# A minibinder against a nuclear transport factor 2 family protein

The binder covered a surface of a Bacillales nuclear transport factor 2 family protein made up of a helix, neighboring strands and nearby loops. Charged and polar side chains lay there alongside hydrophobic ones. All structures and changes in binding described here were computational predictions, not experimental observations.

Target sequence: MEYNGLKIICPDDCGNAPKKYFLKELSIAFAKNDLAFMVDNITEDFNWNIVGKKLIQGKDSFVETLKQMQNNKVKELHISNIITHGYDGSVNGTFILENKKIYAFCNVYKFISPRNNSKIKECTSYVIESL

Starting binder, 78 residues: QLLAREVTPEERESARKNLESAEARVAKYPGPDAEKALKRLRREVEKYEKTGDMLDYIFGLADVVMELKASEARLAAQ

The predicted pose of the binder on its target:
Amino acid sequence: MEYNGLKIICPDDCGNAPKKYFLKELSIAFAKNDLAFMVDNITEDFNWNIVGKKLIQGKDSFVETLKQMQNNKVKELHISNIITHGYDGSVNGTFILENKKIYAFCNVYKFISPRNNSKIKECTSYVIESL
Amino acid sequence: QLLAREVTPEERESARKNLESAEARVAKYPGPDAEKALKRLRREVEKYEKTGDMLDYIFGLADVVMELKASEARLAAQ
């Protein structure tokens, strides 16, 4: 599947529940730097902890970081697993940039409520350049 | 950085243009925090050019922009 030049690879069942579908759509929005989607779905005090690299605190700093990532467009997003339970969700996979660099990632999300359609207050990311 | 590699000429040019733009803006809207962020960005661009590890370079750009917003607001209020 393609979204404006972004190739998406995901198992057939990766969106087979509402929160899994949401995390699939969130991962696509992240890869596209879709600021409007991200802003609508995170809290004002949202924290993004990129383990070993940076703790990005607050919606404004998060948005600015995504703007700077625009220069390194994601060409392919491969989702391996989406897991959800209660307040928690995770997505792991790989992404490939236009410059051909490949990254393995695991994102762990904390929602403000276990209900569907709740906002995300935290994301913890493990990102490693892959072979 | 186990898989570090040099950036392409195109990536180097893009990073150098972004740094040049940041330098011009900090010169126009100076402040100690913006100047500190710019110093860090220079180091992160050099590292990025040698290793291809873009994250610290991206964080450096974002930090300069955030500090510039504060400096610009302060100077506009005077």

The binder's third helix made most of the starting contacts, with others coming from its N-terminal loop, its first two helices and the loop preceding the third. Each candidate was built from the incumbent, the best design so far, and compared with it. Mutations always refer to the binder.

## The rim and the third helix

The first candidate combined R5E, E11L and G52K, and its predicted affinity decreased. In the incumbent, R5 lay against target K101 despite their like charges, G52 grazed the same lysine, and E11 in the first helix hydrogen-bonded to target N99. Leucine cannot make that bond, and K52 may have crowded the lysine, but the variant could not be placed reliably.

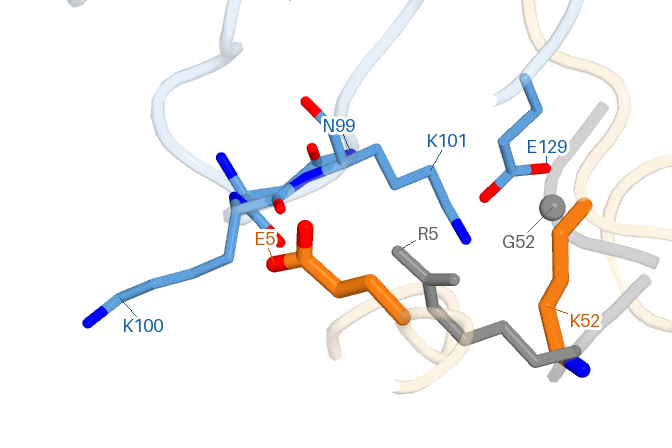
R5E and G52K overlaid on the earlier pose near target N99, K100, K101 and E129, with old side chains gray, new ones orange and target residues blue. Throughout, dashed lines are the polar contacts of just the one model drawn; a bond that most other predictions lack is treated as absent in the text.

F59Y, L61K and V65I, all in the third helix, together decreased predicted affinity. F59 had nestled among target I50, K54 and T65, while L61 and V65 had rested on target Q68 and E64, respectively. No dependable pose emerged. A hydroxyl or a charge may have been costly where nonpolar side chains had sat.

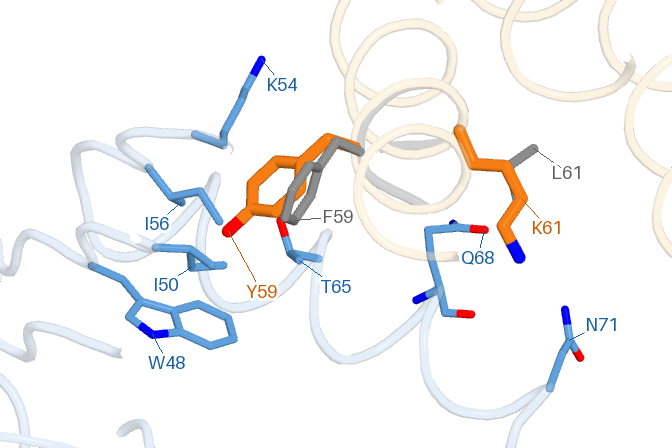
F59Y and L61K overlaid on the earlier pose, with target residues including I50, K54, T65 and Q68.

Predicted affinity also decreased with D56E, L61Y and A62G, and the binder's position became uncertain. D56 had formed a salt bridge with target K53, L61 had covered target Q68, and A62 had met target E64. Glycine removes a contacting methyl group and tends to destabilize helices, although its effect here was not isolated.

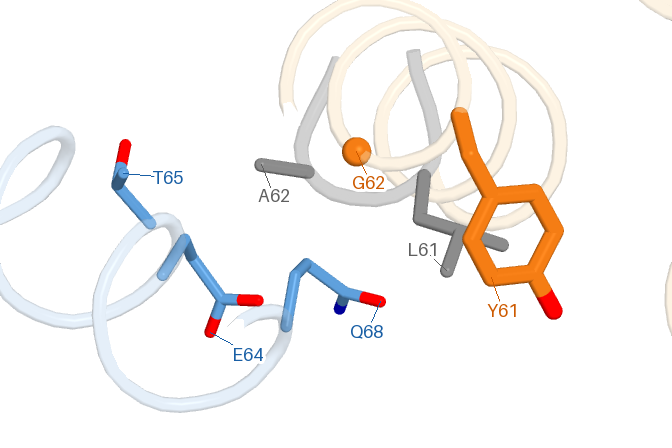
A62G and L61Y beside target E64, T65 and Q68.

With L2P, R5F and N18K, predicted affinity increased, and this candidate became the incumbent. In the N-terminal loop, F5 lay against target K101 and E129, removing the like-charge pairing of R5. K18 made a glancing contact with target N71, and P2 had no persistent partner. Elsewhere, L3 left target S130 and binder K69 moved away from target K67. Reduced repulsion may have contributed.

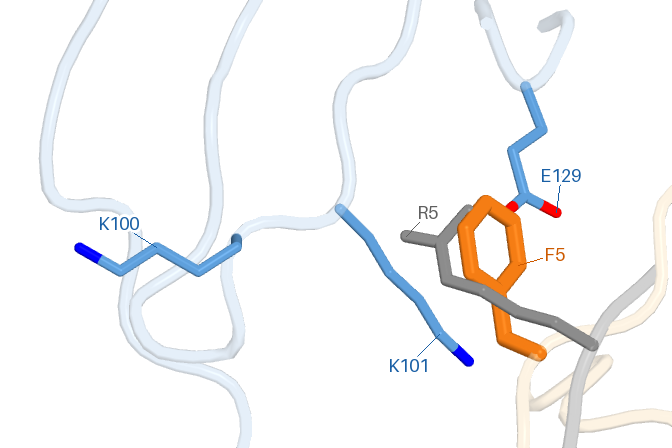
R5F near target K100, K101 and E129.

M54N, I58H and M66H caused a large decrease in predicted affinity, leaving no credible pose. M54 had contacted target N72, L97 and Y103, I58 had contacted target Q68 and M69, and M66 had covered target D60, S61 and E64. Making all three more polar probably weakened the hydrophobic face of the third helix.

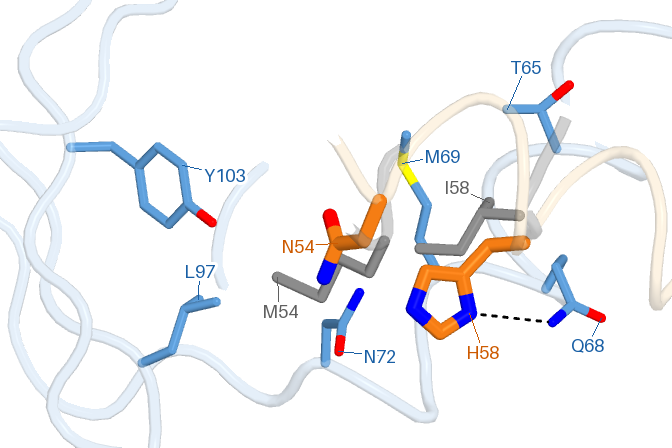
I58H and M54N with target T65, Q68, M69, N72, L97 and Y103.

A4S, V64F and K69R increased predicted affinity and were carried forward. R69 kept the salt bridge to target E64, although it lay near the positive target K67. S4 brushed target E129, and binder L55 gained contact with target Y103. F64, like the valine before it, had no lasting target contact, so any contribution from it was presumably indirect.

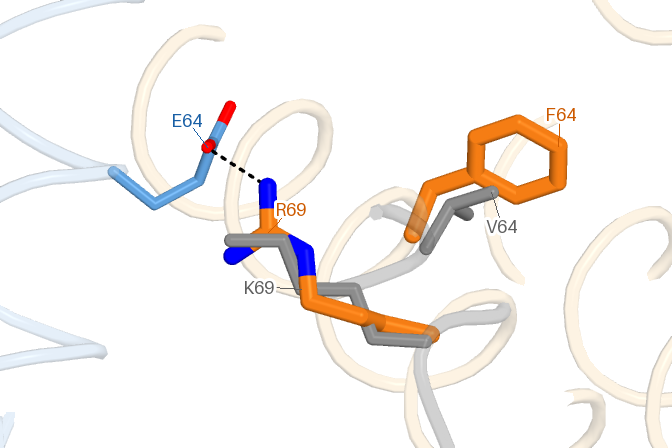
K69R and V64F, shown with target E64.

## The target helix and the adjoining strands

A sharp decrease in predicted affinity followed F5L, D56E and L61N, and no pose could be trusted. By then F5 only skimmed target L131, so the other mutations seemed likelier causes. The longer E56 may have distorted the salt bridge to target K53, while N61 offered less nonpolar surface to target Q68.

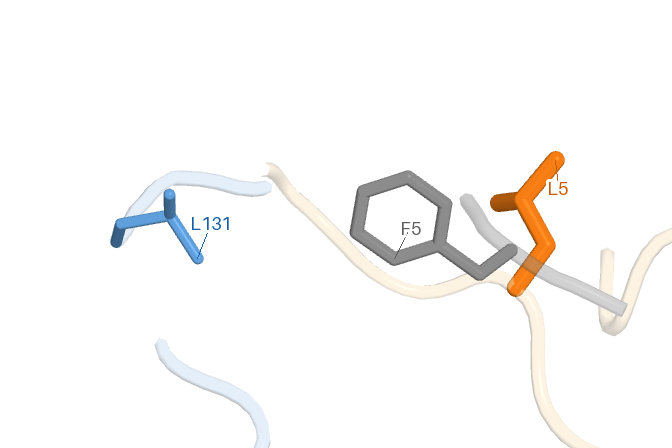
F5L beside target L131.

The candidate bearing E11T, K18D and I58V showed a large decrease in predicted affinity and lacked a reliable pose. Threonine may have been too short for the hydrogen bond from E11 to target N99, and D18 reversed a charge near target N71. Valine also trimmed a carbon from the side chain that had met target Q68 and M69.

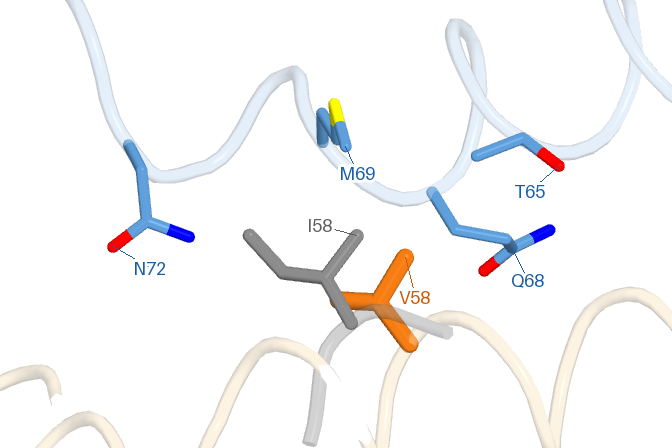
I58V with target T65, Q68, M69 and N72.

E11M, I58A and F59Y likewise decreased predicted affinity greatly, with the binding mode unresolved. Methionine removed the carboxylate that had bonded to target N99, and alanine removed most of the bulk facing target Q68 and M69. Tyrosine added a hydroxyl to the ring that had sat among target I50, K54, I56 and T65, possibly without a partner for it.

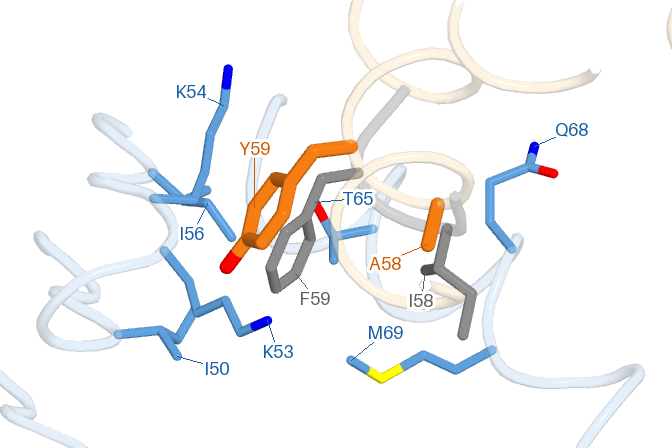
F59Y and I58A overlaid on the earlier pose, with target residues including I50, I56, T65, Q68 and M69.

For D53K, M54S and L55F, predicted affinity decreased steeply. The charge reversal abolished the salt bridge from binder D53 to target K53. The contacts of M54 with target N72, L97 and K101 also disappeared, as did those of L55 with target Y103 and V127. The binder adopted a different pose, with S54 at target F37, D40 and N41, and F55 at target N117, S118 and K119. These new contacts evidently did not compensate.

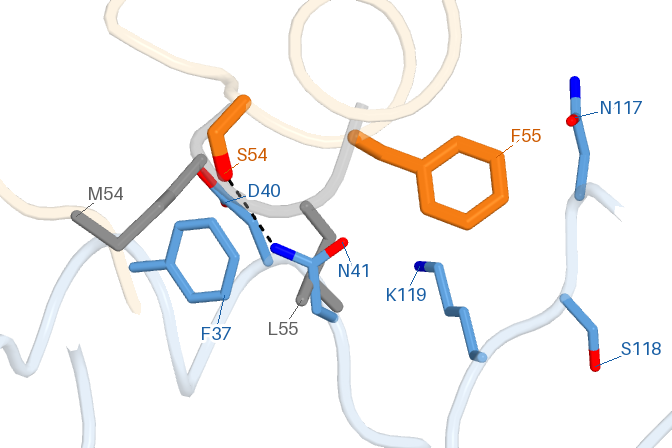
M54S and L55F, with the old binder overlaid on the new pose, near target F37, D40, N41, N117, S118 and K119.

Combining M54E, I58F and L61I produced a large decrease in predicted affinity and no convincing placement. E54 brought a charge to a position that had contacted the hydrophobic target L97. The other mutations preserved nonpolar character but altered the shapes that had met target Q68 and M69.

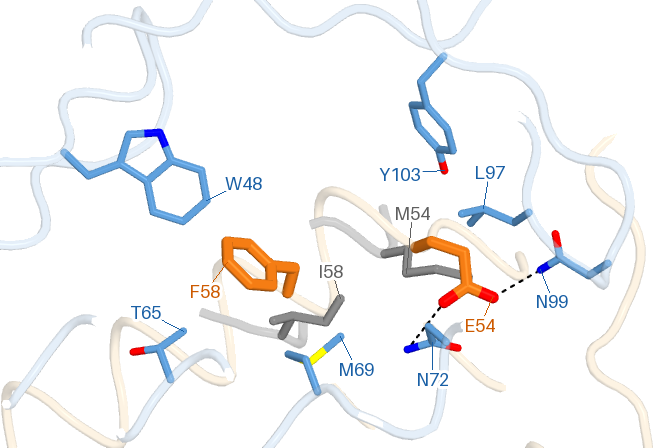
M54E and I58F with target residues including M69, N72, L97 and Y103.

M54F with L61Y decreased predicted affinity substantially. Yet F54 retained the methionine's contacts with target N72, L97 and K101, Y61 stayed on target Q68, and binder K18 gained a hydrogen bond to that glutamine. The contacts did not explain the loss, although rigid rings may have fitted less well than aliphatic chains.

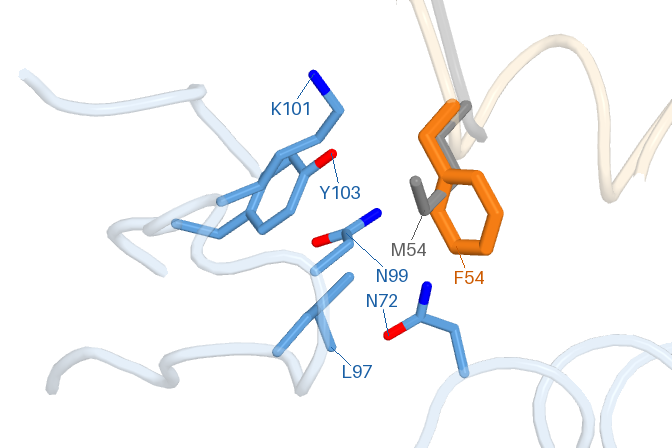
M54F among target N72, L97, N99, K101 and Y103.

## The N-terminal loop and the helical face

E6P and L68M increased predicted affinity, giving a new incumbent. Neither position contacted the target consistently before or after, and L55 lost its contact with target Y103, so the contacts offered no explanation. Proline might have helped by restricting the N-terminal loop.

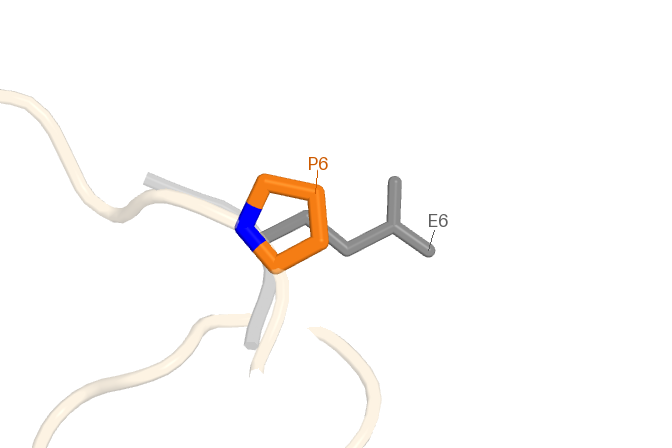
E6P, with no target residue close enough to be drawn.

Predicted affinity decreased markedly with E11R, M54N and L61V. The binder shifted to another pose, giving up the contacts of these positions with target N99, N72, L97, Y103 and Q68. Instead, R11 formed a salt bridge with target D34, N54 hydrogen-bonded to target N41, and V61 met target Y21. As with serine, a small polar residue at binder position 54 accompanied departure from the original site.

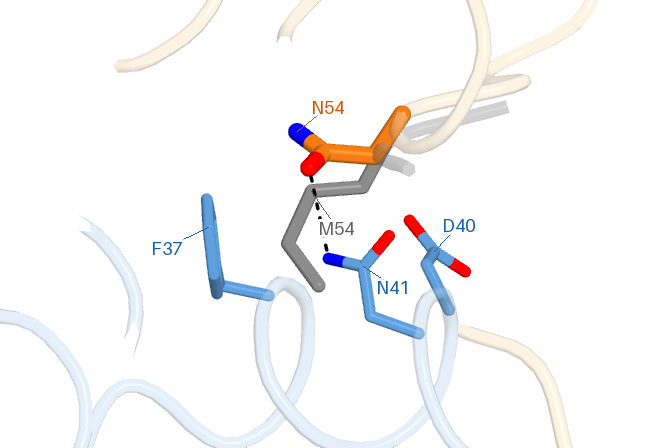
M54N, with the old binder overlaid on the new pose, near target F37, D40 and N41.

L3P, F5R and V7L brought an increase in predicted affinity and were retained. None of these loop positions had been in sustained contact with the target in the incumbent. The restored R5 hydrogen-bonded to the backbone of target N99 and lay along target K101, P3 grazed target L131, and L7 remained without a partner. In addition, S4 bonded to target E129, M54 regained target K101, and L55 reached target K53. Arginine had been replaced in an earlier gain, so its value may have depended on the surrounding loop, now rich in proline.

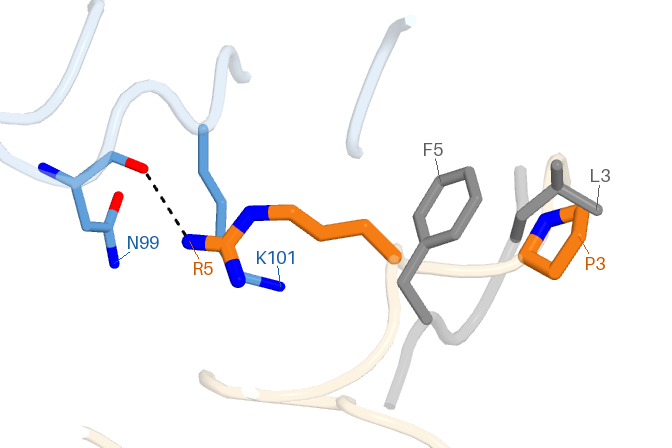
F5R and L3P near target N99 and K101.

D56E, F59Y and R69N together gave a large decrease in predicted affinity, without a well-defined complex. Asparagine could not preserve the salt bridge from R69 to target E64. The other mutations again altered the acid paired with target K53 and the ring seated by target I50 and I56.

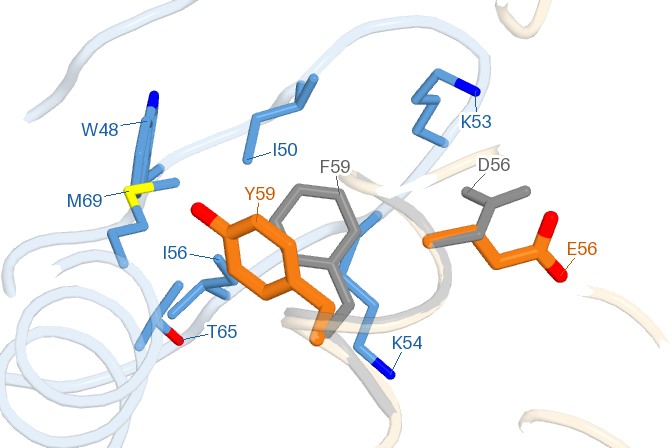
F59Y and D56E overlaid on the earlier pose, with target residues including I50, K53, K54, I56 and T65.

With S4A, I58H and L61V, predicted affinity decreased considerably and the pose was again doubtful. Alanine lacked the hydroxyl with which S4 had bonded to target E129. Histidine introduced polarity where I58 had met target Q68 and M69, and valine shortened the side chain that had covered target Q68.

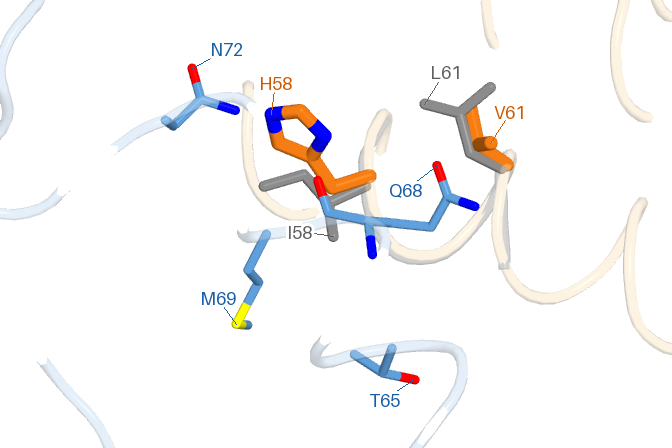
I58H and L61V overlaid on the earlier pose beside target T65, Q68, M69 and N72.

S4A, M54L and I58F also led to a large decrease in predicted affinity. A4 lost the bond to target E129, and L54 kept target N72 but no longer reached target L97, K101 or Y103. F58 still met target Q68 and M69, and E11 recovered its bond to target N99. The shrunken contact at position 54 suggested that hydrophobicity alone could not replace methionine's shape and flexibility.

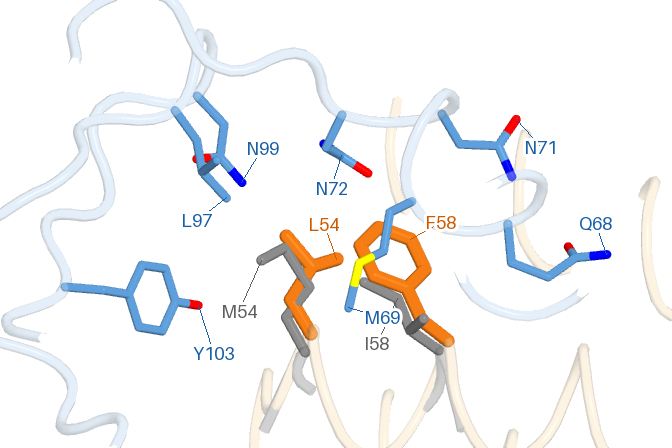
M54L and I58F with target residues including Q68, M69, N72, L97 and Y103.

S4R, M54Q and R69Q decreased predicted affinity sharply and yielded no trustworthy pose. Arginine replaced the small hydrogen-bonding partner of target E129, and Q69 lacked the charge for a salt bridge with target E64. Q54 resembled methionine in length but brought a polar amide to the position facing target L97 and Y103.

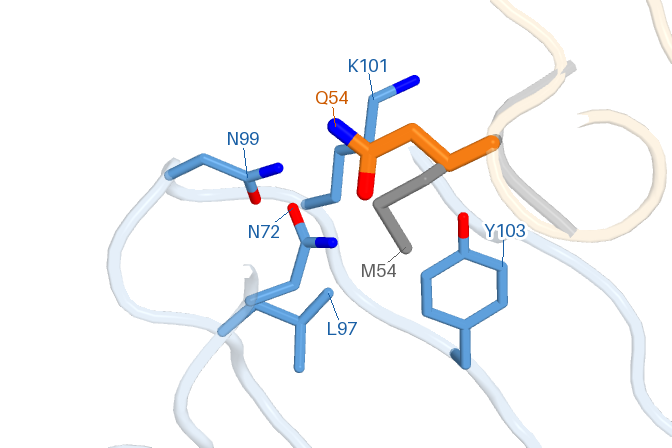
M54Q overlaid on the earlier pose among target N72, L97, N99, K101 and Y103.

## The complete interface

The best design was the candidate that introduced L3P, F5R and V7L. Its predicted affinity was far higher than that of the starting binder, and its interface was modelled with confidence. It carried L2P, L3P, A4S, E6P, V7L, N18K, V64F, L68M and K69R, with position 5 restored to arginine.

Final binder: QPPSRPLTPEERESARKKLESAEARVAKYPGPDAEKALKRLRREVEKYEKTGDMLDYIFGLADFVMEMRASEARLAAQ

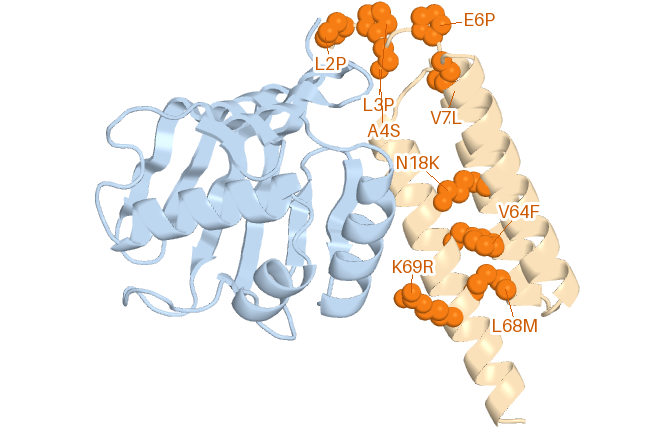
The whole final complex, with the target pale blue, the binder pale orange and side chains that differ from the start as orange spheres.

The predictions favored preserving the nonpolar face of the binder's third helix, although mutations came in groups and individual effects remained inferences. That meant flexible M54 against target N72, L97, K101 and Y103, branched I58 against target Q68 and M69, and aromatic F59 against target I50, K53, K54, I56 and T65. Binder L55, L61, A62, V65 and M66 extended this face.

Around it, the favored design supplied complementary charges: binder D53 and D56 for target K53, binder D63 for target K54, and binder R69 for target E64. The gains came with changes at the periphery or away from the interface. They left a proline-rich N-terminal loop in which S4 bonded to target E129 and R5 to the backbone of target N99.

The predictions argued against polar residues at binder positions 54 and 58, and against even conservative changes of shape at 54, 58 and 61. Every candidate containing F59Y or D56E, or removing the positive charge at binder position 69, also had lower predicted affinity.